Mutating a nanobody against Cas2

The starting design was a 126-residue nanobody that had no reliable predicted position on its target, the CRISPR-associated endoribonuclease Cas2. All structures and changes in binding described here were predicted computationally, and none was confirmed by measurement.

The target sequence was: MYLIVVYDVDVSRVNSVRKTLRQFLNWIQNSVFEGELAESDFLELKDRLKKITKGEDSIIFFKFKAKYSFEKIIVGKDKSPVDNLI

The starting nanobody was: QVQLVESGGGLVQAGDSLRLSCAASGRTFSIYVMAWFRQAPGKEREFVAAIIWNVDVAYYADSVRGRFTISKDNAKNTVNLRMNSLKSEDTAIYYCAAVASETVTVVDSPSAFDYWGQGTQVTVSS

Co-folded model of the target and the binder:
Amino acid sequence: MYLIVVYDVDVSRVNSVRKTLRQFLNWIQNSVFEGELAESDFLELKDRLKKITKGEDSIIFFKFKAKYSFEKIIVGKDKSPVDNLI
Amino acid sequence: QVQLVESGGGLVQAGDSLRLSCAASGRTFSIYVMAWFRQAPGKEREFVAAIIWNVDVAYYADSVRGRFTISKDNAKNTVNLRMNSLKSEDTAIYYCAAVASETVTVVDSPSAFDYWGQGTQVTVSS
């Protein structure tokens, strides 16, 4: 499956969330990761993220059943304190 | 509640361009993703393109890659689909769709979308 993950996580936990996401997916821009995963890897990713986040954190998964071409990285306005992720 | 209204469809010749628009009204601040689907006669609705509202990331079906461009206008709460180099196989009813507030969304599945426009016909003659 193809995934896009968008997150809004407290600054105290954001580095752990990004480190976890980098093990499975590719960074696109602030608060956004993407990539292809097997269902078992997606379930593992969800489980790991649940263990390091709290109720006030937001992680949203956009799933695609088919693999689609990624045409261009579009950089939007940054609302994350991790703007200097690179 | 979100209401979606498409416009810009029509009859064109192969190789022409069209620009579709989808205006959103109501509780638009809760929209996660807006997408275009299309349905040709006798076929199921198929994914065309999507934009993730908050982060300006776009995705395209392979059949339209390089020809279609999805964009948004934040001031008007509008999503646009610029369709270049149209082919007869692009003939369909084009639907705008939106999803609000879910932790997991299957973006290329019509059943995942809560809000739909009425559709706009695009006909490409050879």

Residues were numbered sequentially along each chain, without an antibody numbering scheme. Every mutation was made in the nanobody, on the best design so far, called the parent sequence.

The first design, V104W, put a large aromatic ring in place of a CDR3 valine that had no assignable contacts. With V104W, the nanobody was predicted to grip Cas2 about as well as before. It still lacked a settled position, so added bulk here seemed insufficient to anchor it, and the mutation was dropped.

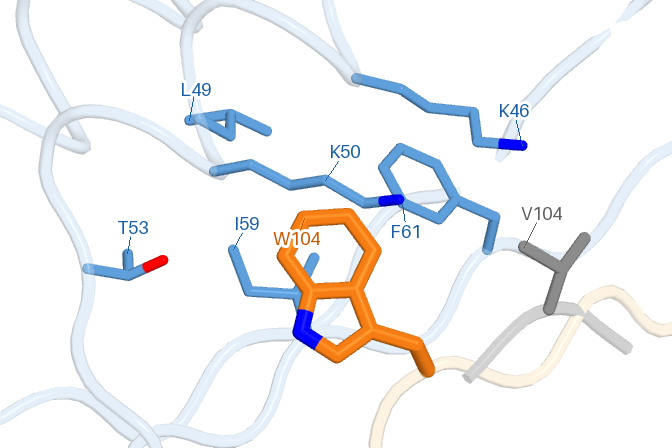
V104W is shown near target K46, L49 and F61, with the old binder laid onto the new pose, the old side chain gray, the new one orange and target residues blue. These views use one predicted model apiece and draw its polar contacts as dashes; the text counts only contacts that most of the models share.

I52V removed one carbon from a CDR2 side chain, also without known partners. Once it was introduced, the modelled binding became neither tighter nor weaker. No dependable interface emerged to interpret, and isoleucine stayed.

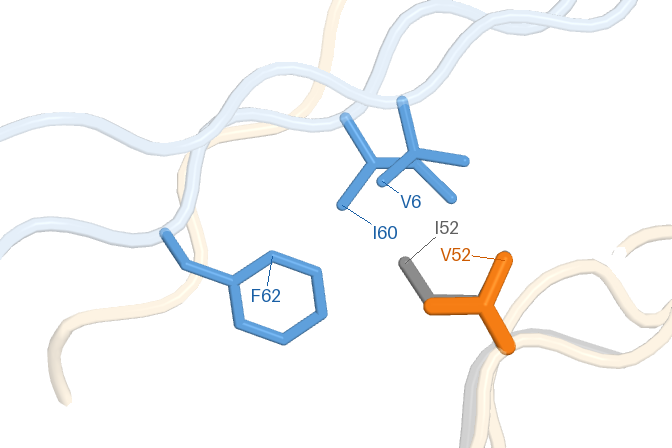
I52V is shown near target V6, I60 and F62, with the old binder laid onto the new pose.

D56E/A58R lengthened an acid and added a positive charge at two CDR2 positions with no defined contacts. Following these mutations, the nanobody was expected to bind about as tightly as the parent sequence. Neither charge found a clear partner, and neither mutation was kept.

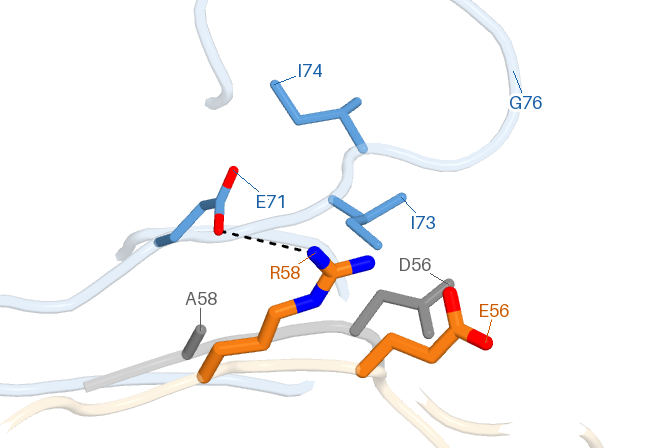
D56E/A58R is shown with target E71, I73 and I74.

Y32D/D108K made a CDR1 tyrosine acidic and reversed a charge in CDR3, neither at an established contact. The predicted verdict was an impaired binder, and the pair was discarded. With the placement still uncertain, no contact explained the loss.

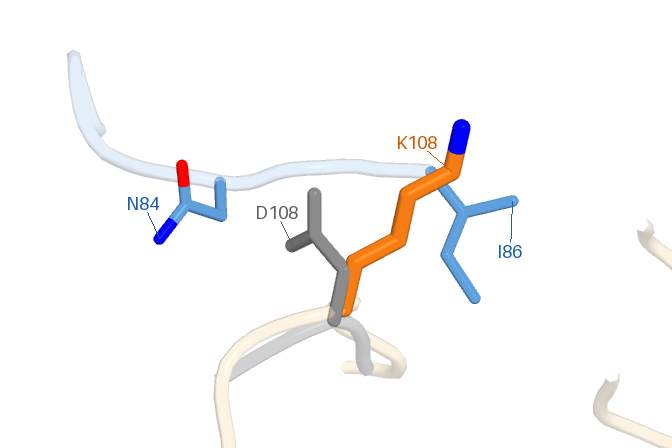
D108K is shown near target N84 and I86, with the old binder laid onto the new pose.

T105M/D108V replaced two polar CDR3 residues, whose partners were unknown, with hydrophobic ones. With this pair, the computed grip was worse. The nanobody remained unplaced, leaving the cause unclear, and the parent sequence stood.

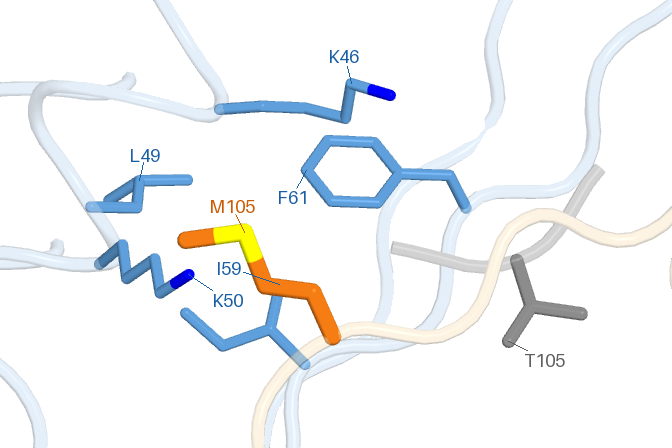
T105M is shown near target L49, I59 and F61, with the old binder laid onto the new pose.

V106Y/D108P brought an aromatic ring and a rigid proline into the same unanchored loop. Once they were introduced, the nanobody became a weaker binder in the prediction. There was again no trustworthy interface to show why, and both were dropped.

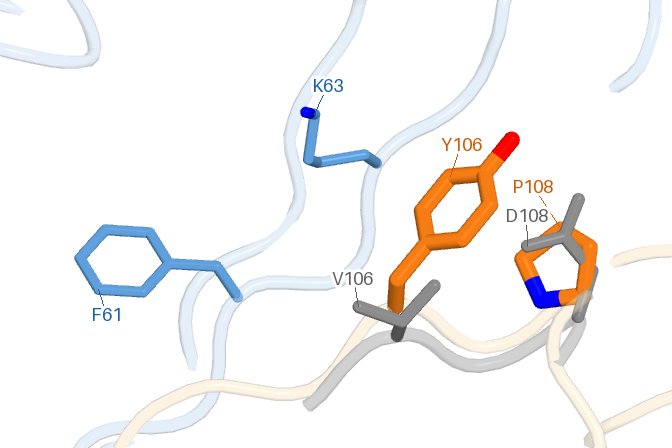
V106Y/D108P is shown near target F61 and K63, with the old binder laid onto the new pose.

T105S/V106Y paired that tyrosine with a small serine, again at positions without defined contacts. Following this change, predicted binding was about as tight as the parent's, and the pair was not kept. The placement stayed uncertain, but tolerance of Y106 here suggested that proline had been the liability in the previous design.

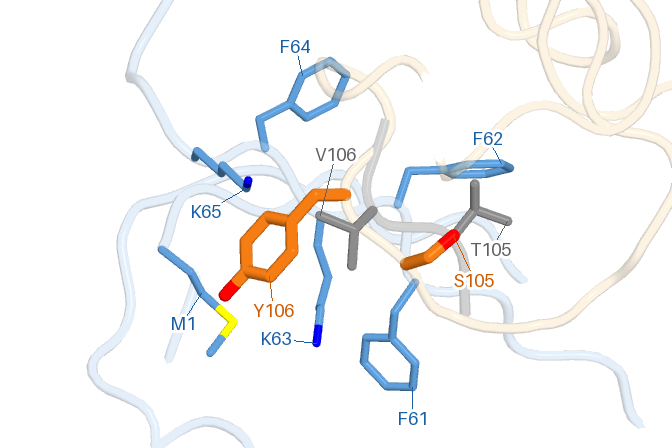
T105S/V106Y is shown with target F61, F62, K63 and K65.

D56T removed the charge from a CDR2 aspartate with no identified partner. The computed verdict was a roughly equivalent binder. T56 grazed target I73 and I74, probably too lightly to matter, and the starting design remained the parent sequence.

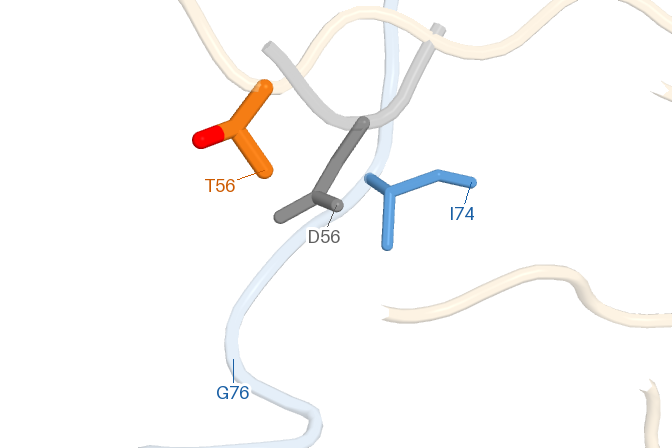
D56T is shown with target I74 and G76.

V55I/T105I placed isoleucines in CDR2 and CDR3, where neither old residue had a reliable contact. With V55I/T105I, the nanobody was predicted to grip better, and this became the parent sequence. It now had a defined position. I55 rested against target V6 and V32, while I105 lay on target F62 and formed backbone-to-backbone hydrogen bonds with target F61 and K63. Isoleucine is hydrophobic and favors an extended backbone, so it plausibly helped both to cover the target's nonpolar sheet and to pair CDR3 with one of its strands. The gain could not be assigned to either mutation alone.

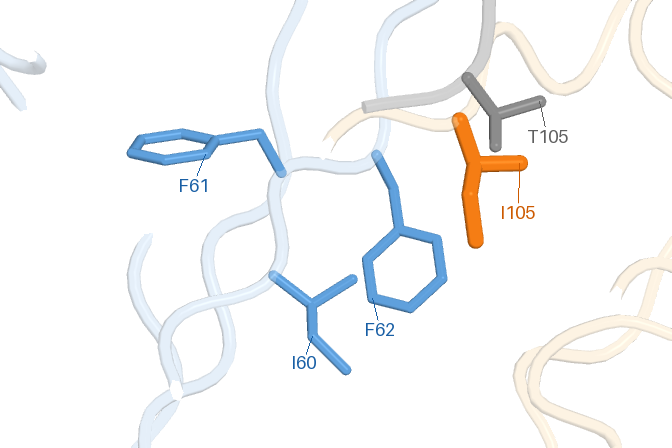
T105I is shown with target I60, F61 and F62.

Y32Q replaced the CDR1 tyrosine, which in this parent leaned on target I60 and F62. Once it was introduced, the nanobody became a tighter predicted binder, and the mutation was carried forward. Q32 kept only the contact with target I60, while nanobody D56 gained a backbone-to-backbone hydrogen bond with target I73. A slimmer, more flexible side chain may have let the nanobody settle so that CDR2 could reach the target backbone.

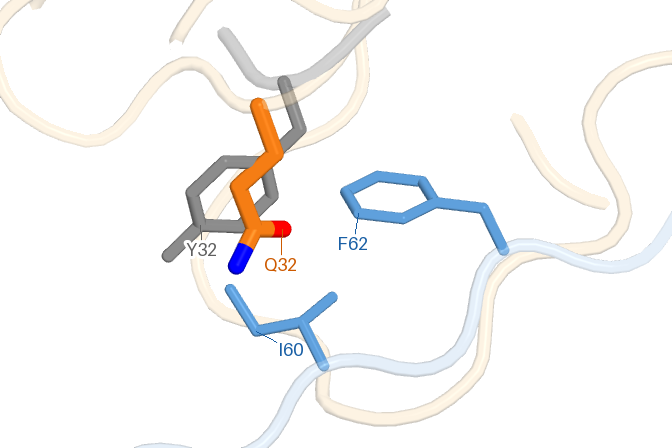
Y32Q is shown with target I60 and F62.

D56E/V57I enlarged two CDR2 residues. D56 had touched target I73 as well as bonding to its backbone, and V57 had sat against target F70. Following the mutations, the nanobody was expected to bind about as tightly as the parent sequence, which was retained. E56 only brushed target I73 and V75, I57 skimmed target I4, I28, V32 and I73, and nanobody Y59 picked up target Y2. The new, mostly light contacts apparently just offset those given up.

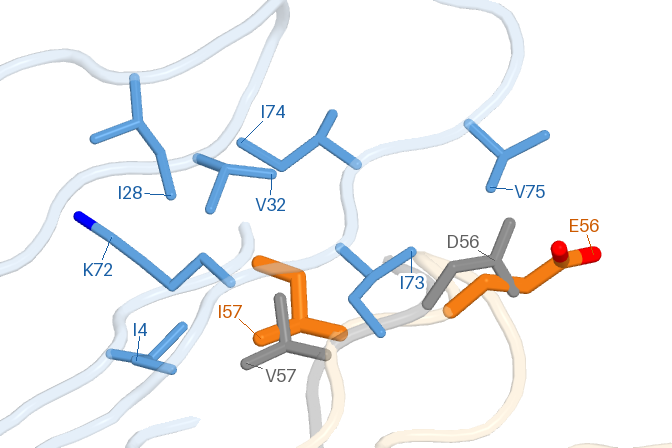
D56E/V57I is shown with target I4, I28, V32, I73 and V75.

D108P changed only the CDR3 aspartate, which lay against target F64 and K65 and hydrogen bonded to the backbone of that lysine. The predicted verdict was a severely impaired binder, and the mutation was rejected. The nanobody no longer held a dependable position. Proline has no polar side chain or backbone NH and restricts the shape of a loop, so it probably removed an anchor and may also have distorted CDR3.

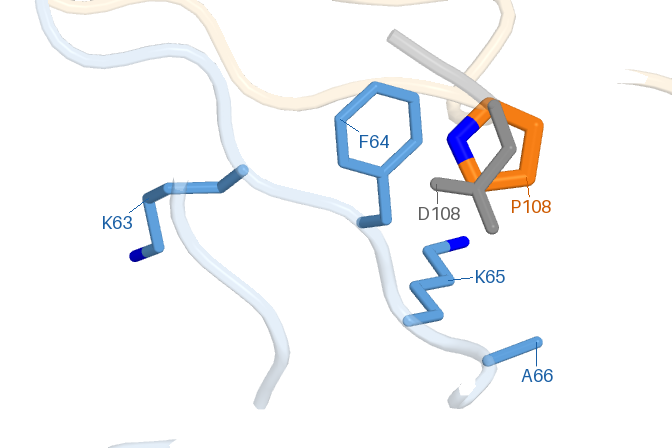
D108P is shown on the earlier design's pose, near target F64, K65 and A66.

I52P/D108H altered that same aspartate along with I52, which contacted target I4 and F62. With this pair, the modelled grip was far worse, and the parent sequence stood. The defined placement was lost again. Proline could have disturbed CDR2, and histidine could have failed to reproduce the aspartate's hydrogen bond, but their effects were not separated.

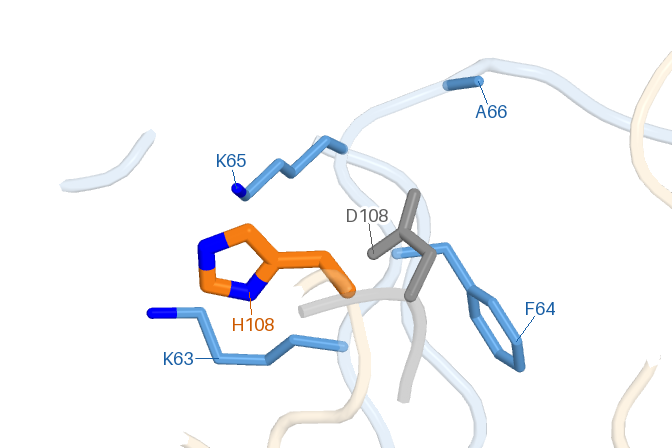
D108H is shown on the earlier design's pose, near target F64, K65 and A66.

Q32F/Y59H changed the glutamine beside target I60 and a CDR2 tyrosine nestled among target F64, Y68 and F70. Once both were introduced, the nanobody became a much weaker binder in the prediction, and neither was kept. F32 touched target I60 and F62, as tyrosine had, while H59 retained only target F64. Nanobody Y60 lost target E71, and nanobody D62 met target Y68. Restoring a ring at position 32 may have undone the benefit of glutamine, while the smaller, more polar histidine covered less of the aromatic patch.

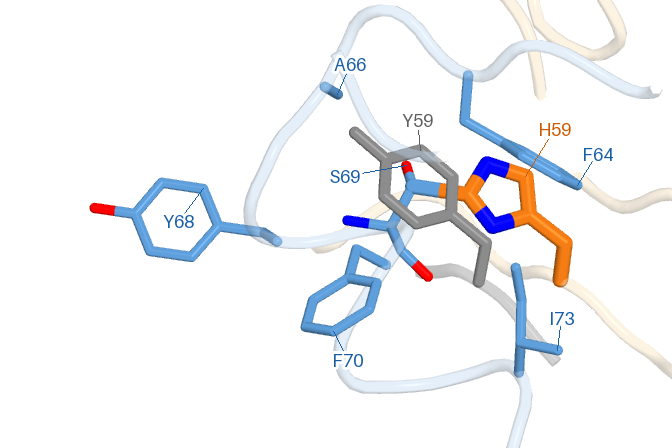
Y59H is shown with target F64, Y68 and F70.

V57F/Y59H combined the same replacement of that tyrosine with a phenylalanine in place of the valine on target F70. Following these mutations, computed binding was about as tight as the parent's, so the parent sequence stayed. F57 reached target I4, F64, K72 and I73, and H59 touched target F64 and Y68. However, nanobody D56 and A58 lost their backbone bonds to target I73 and E71, respectively, and nanobody I51 lost contact with target I73. Broader side-chain contact seemed to have been traded for backbone pairing. The result also suggested that histidine at 59 was not always costly.

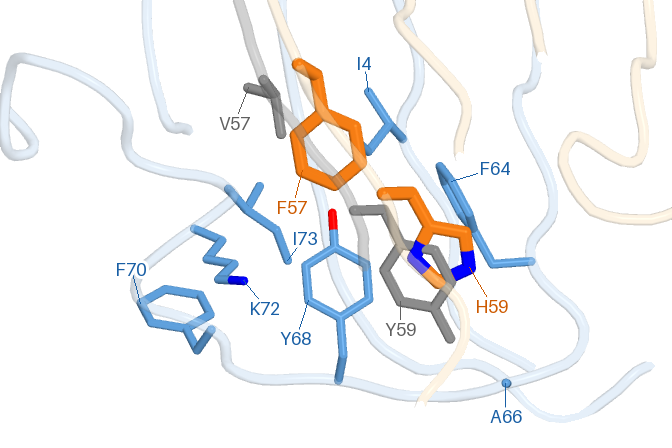
V57F/Y59H is shown with target I4, F64, Y68, F70 and I73.

D56G/D108P removed two aspartates, the first bonded to the backbone of target I73 and the second to that of target K65. The computed verdict was a greatly impaired binder, and the design was set aside. No reliable placement remained. Since D108P alone had done much the same, the flexible glycine was not needed to explain the loss, though it clearly offered no rescue.

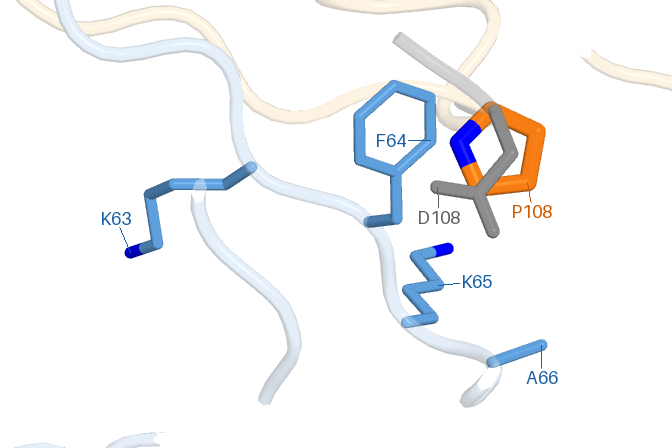
D108P from D56G/D108P is shown on the earlier design's pose, near target F64, K65 and A66.

N54S/A112S put serines at a CDR2 and a CDR3 position, neither of which touched Cas2 consistently. With N54S/A112S, the nanobody was predicted to grip better, and both mutations were kept. S54 made glancing contact with target V6, S112 still had no regular partner, and nanobody D56 ceased to rest against target I73. These contacts did not explain the gain, although an effect on loop shape was possible.

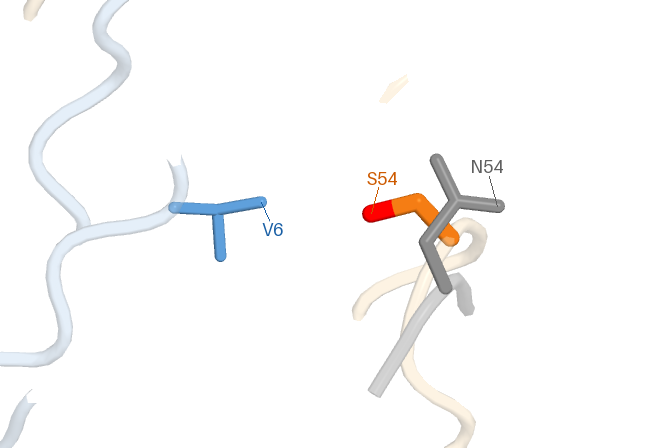
N54S is shown with target V6.

The best design overall thus carried Y32Q/N54S/V55I/T105I/A112S. It was predicted to bind far better than the starting design, with moderate confidence in the modelled interface.

Its sequence was: QVQLVESGGGLVQAGDSLRLSCAASGRTFSIQVMAWFRQAPGKEREFVAAIIWSIDVAYYADSVRGRFTISKDNAKNTVNLRMNSLKSEDTAIYYCAAVASETVIVVDSPSSFDYWGQGTQVTVSS

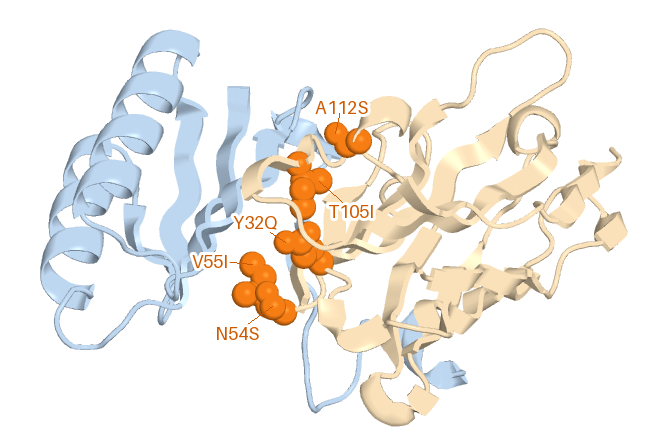
The whole final complex is shown with Cas2 pale blue, the nanobody pale orange and the side chains that differ from the start as orange spheres.

Taken together, the predictions favored a binder that paired its backbone with the strands of Cas2 and covered their hydrophobic side chains. In CDR3, T103, I105 and V107 formed backbone bonds along target F61 and K63. Nanobody V104 contacted target F42, F61 and K63, and nanobody V106 lay along target K63 and K65. Aliphatic residues from all three loops, V33, I52, I105 and V107, converged on target F62. A second attachment came from nanobody A58, bonded to the backbone of target E71, with framework Y60 against the same residue.

The favored side chains were isoleucines at nanobody positions 55 and 105, tested only together, and glutamine rather than an aromatic ring at 32. Valine at 57 and tyrosine at 59 suited the patch formed by target F64 and F70, and designs with larger residues at 57 brought no net predicted gain. Serines at 54 and 112 were favored as a pair, for unclear reasons. Above all, the predictions favored keeping nanobody D108, which in the final design hydrogen bonded to the backbone of target K65 and A66. Every design that replaced it was predicted to bind worse, although only proline was tested alone, making that mutation the clearest one to avoid.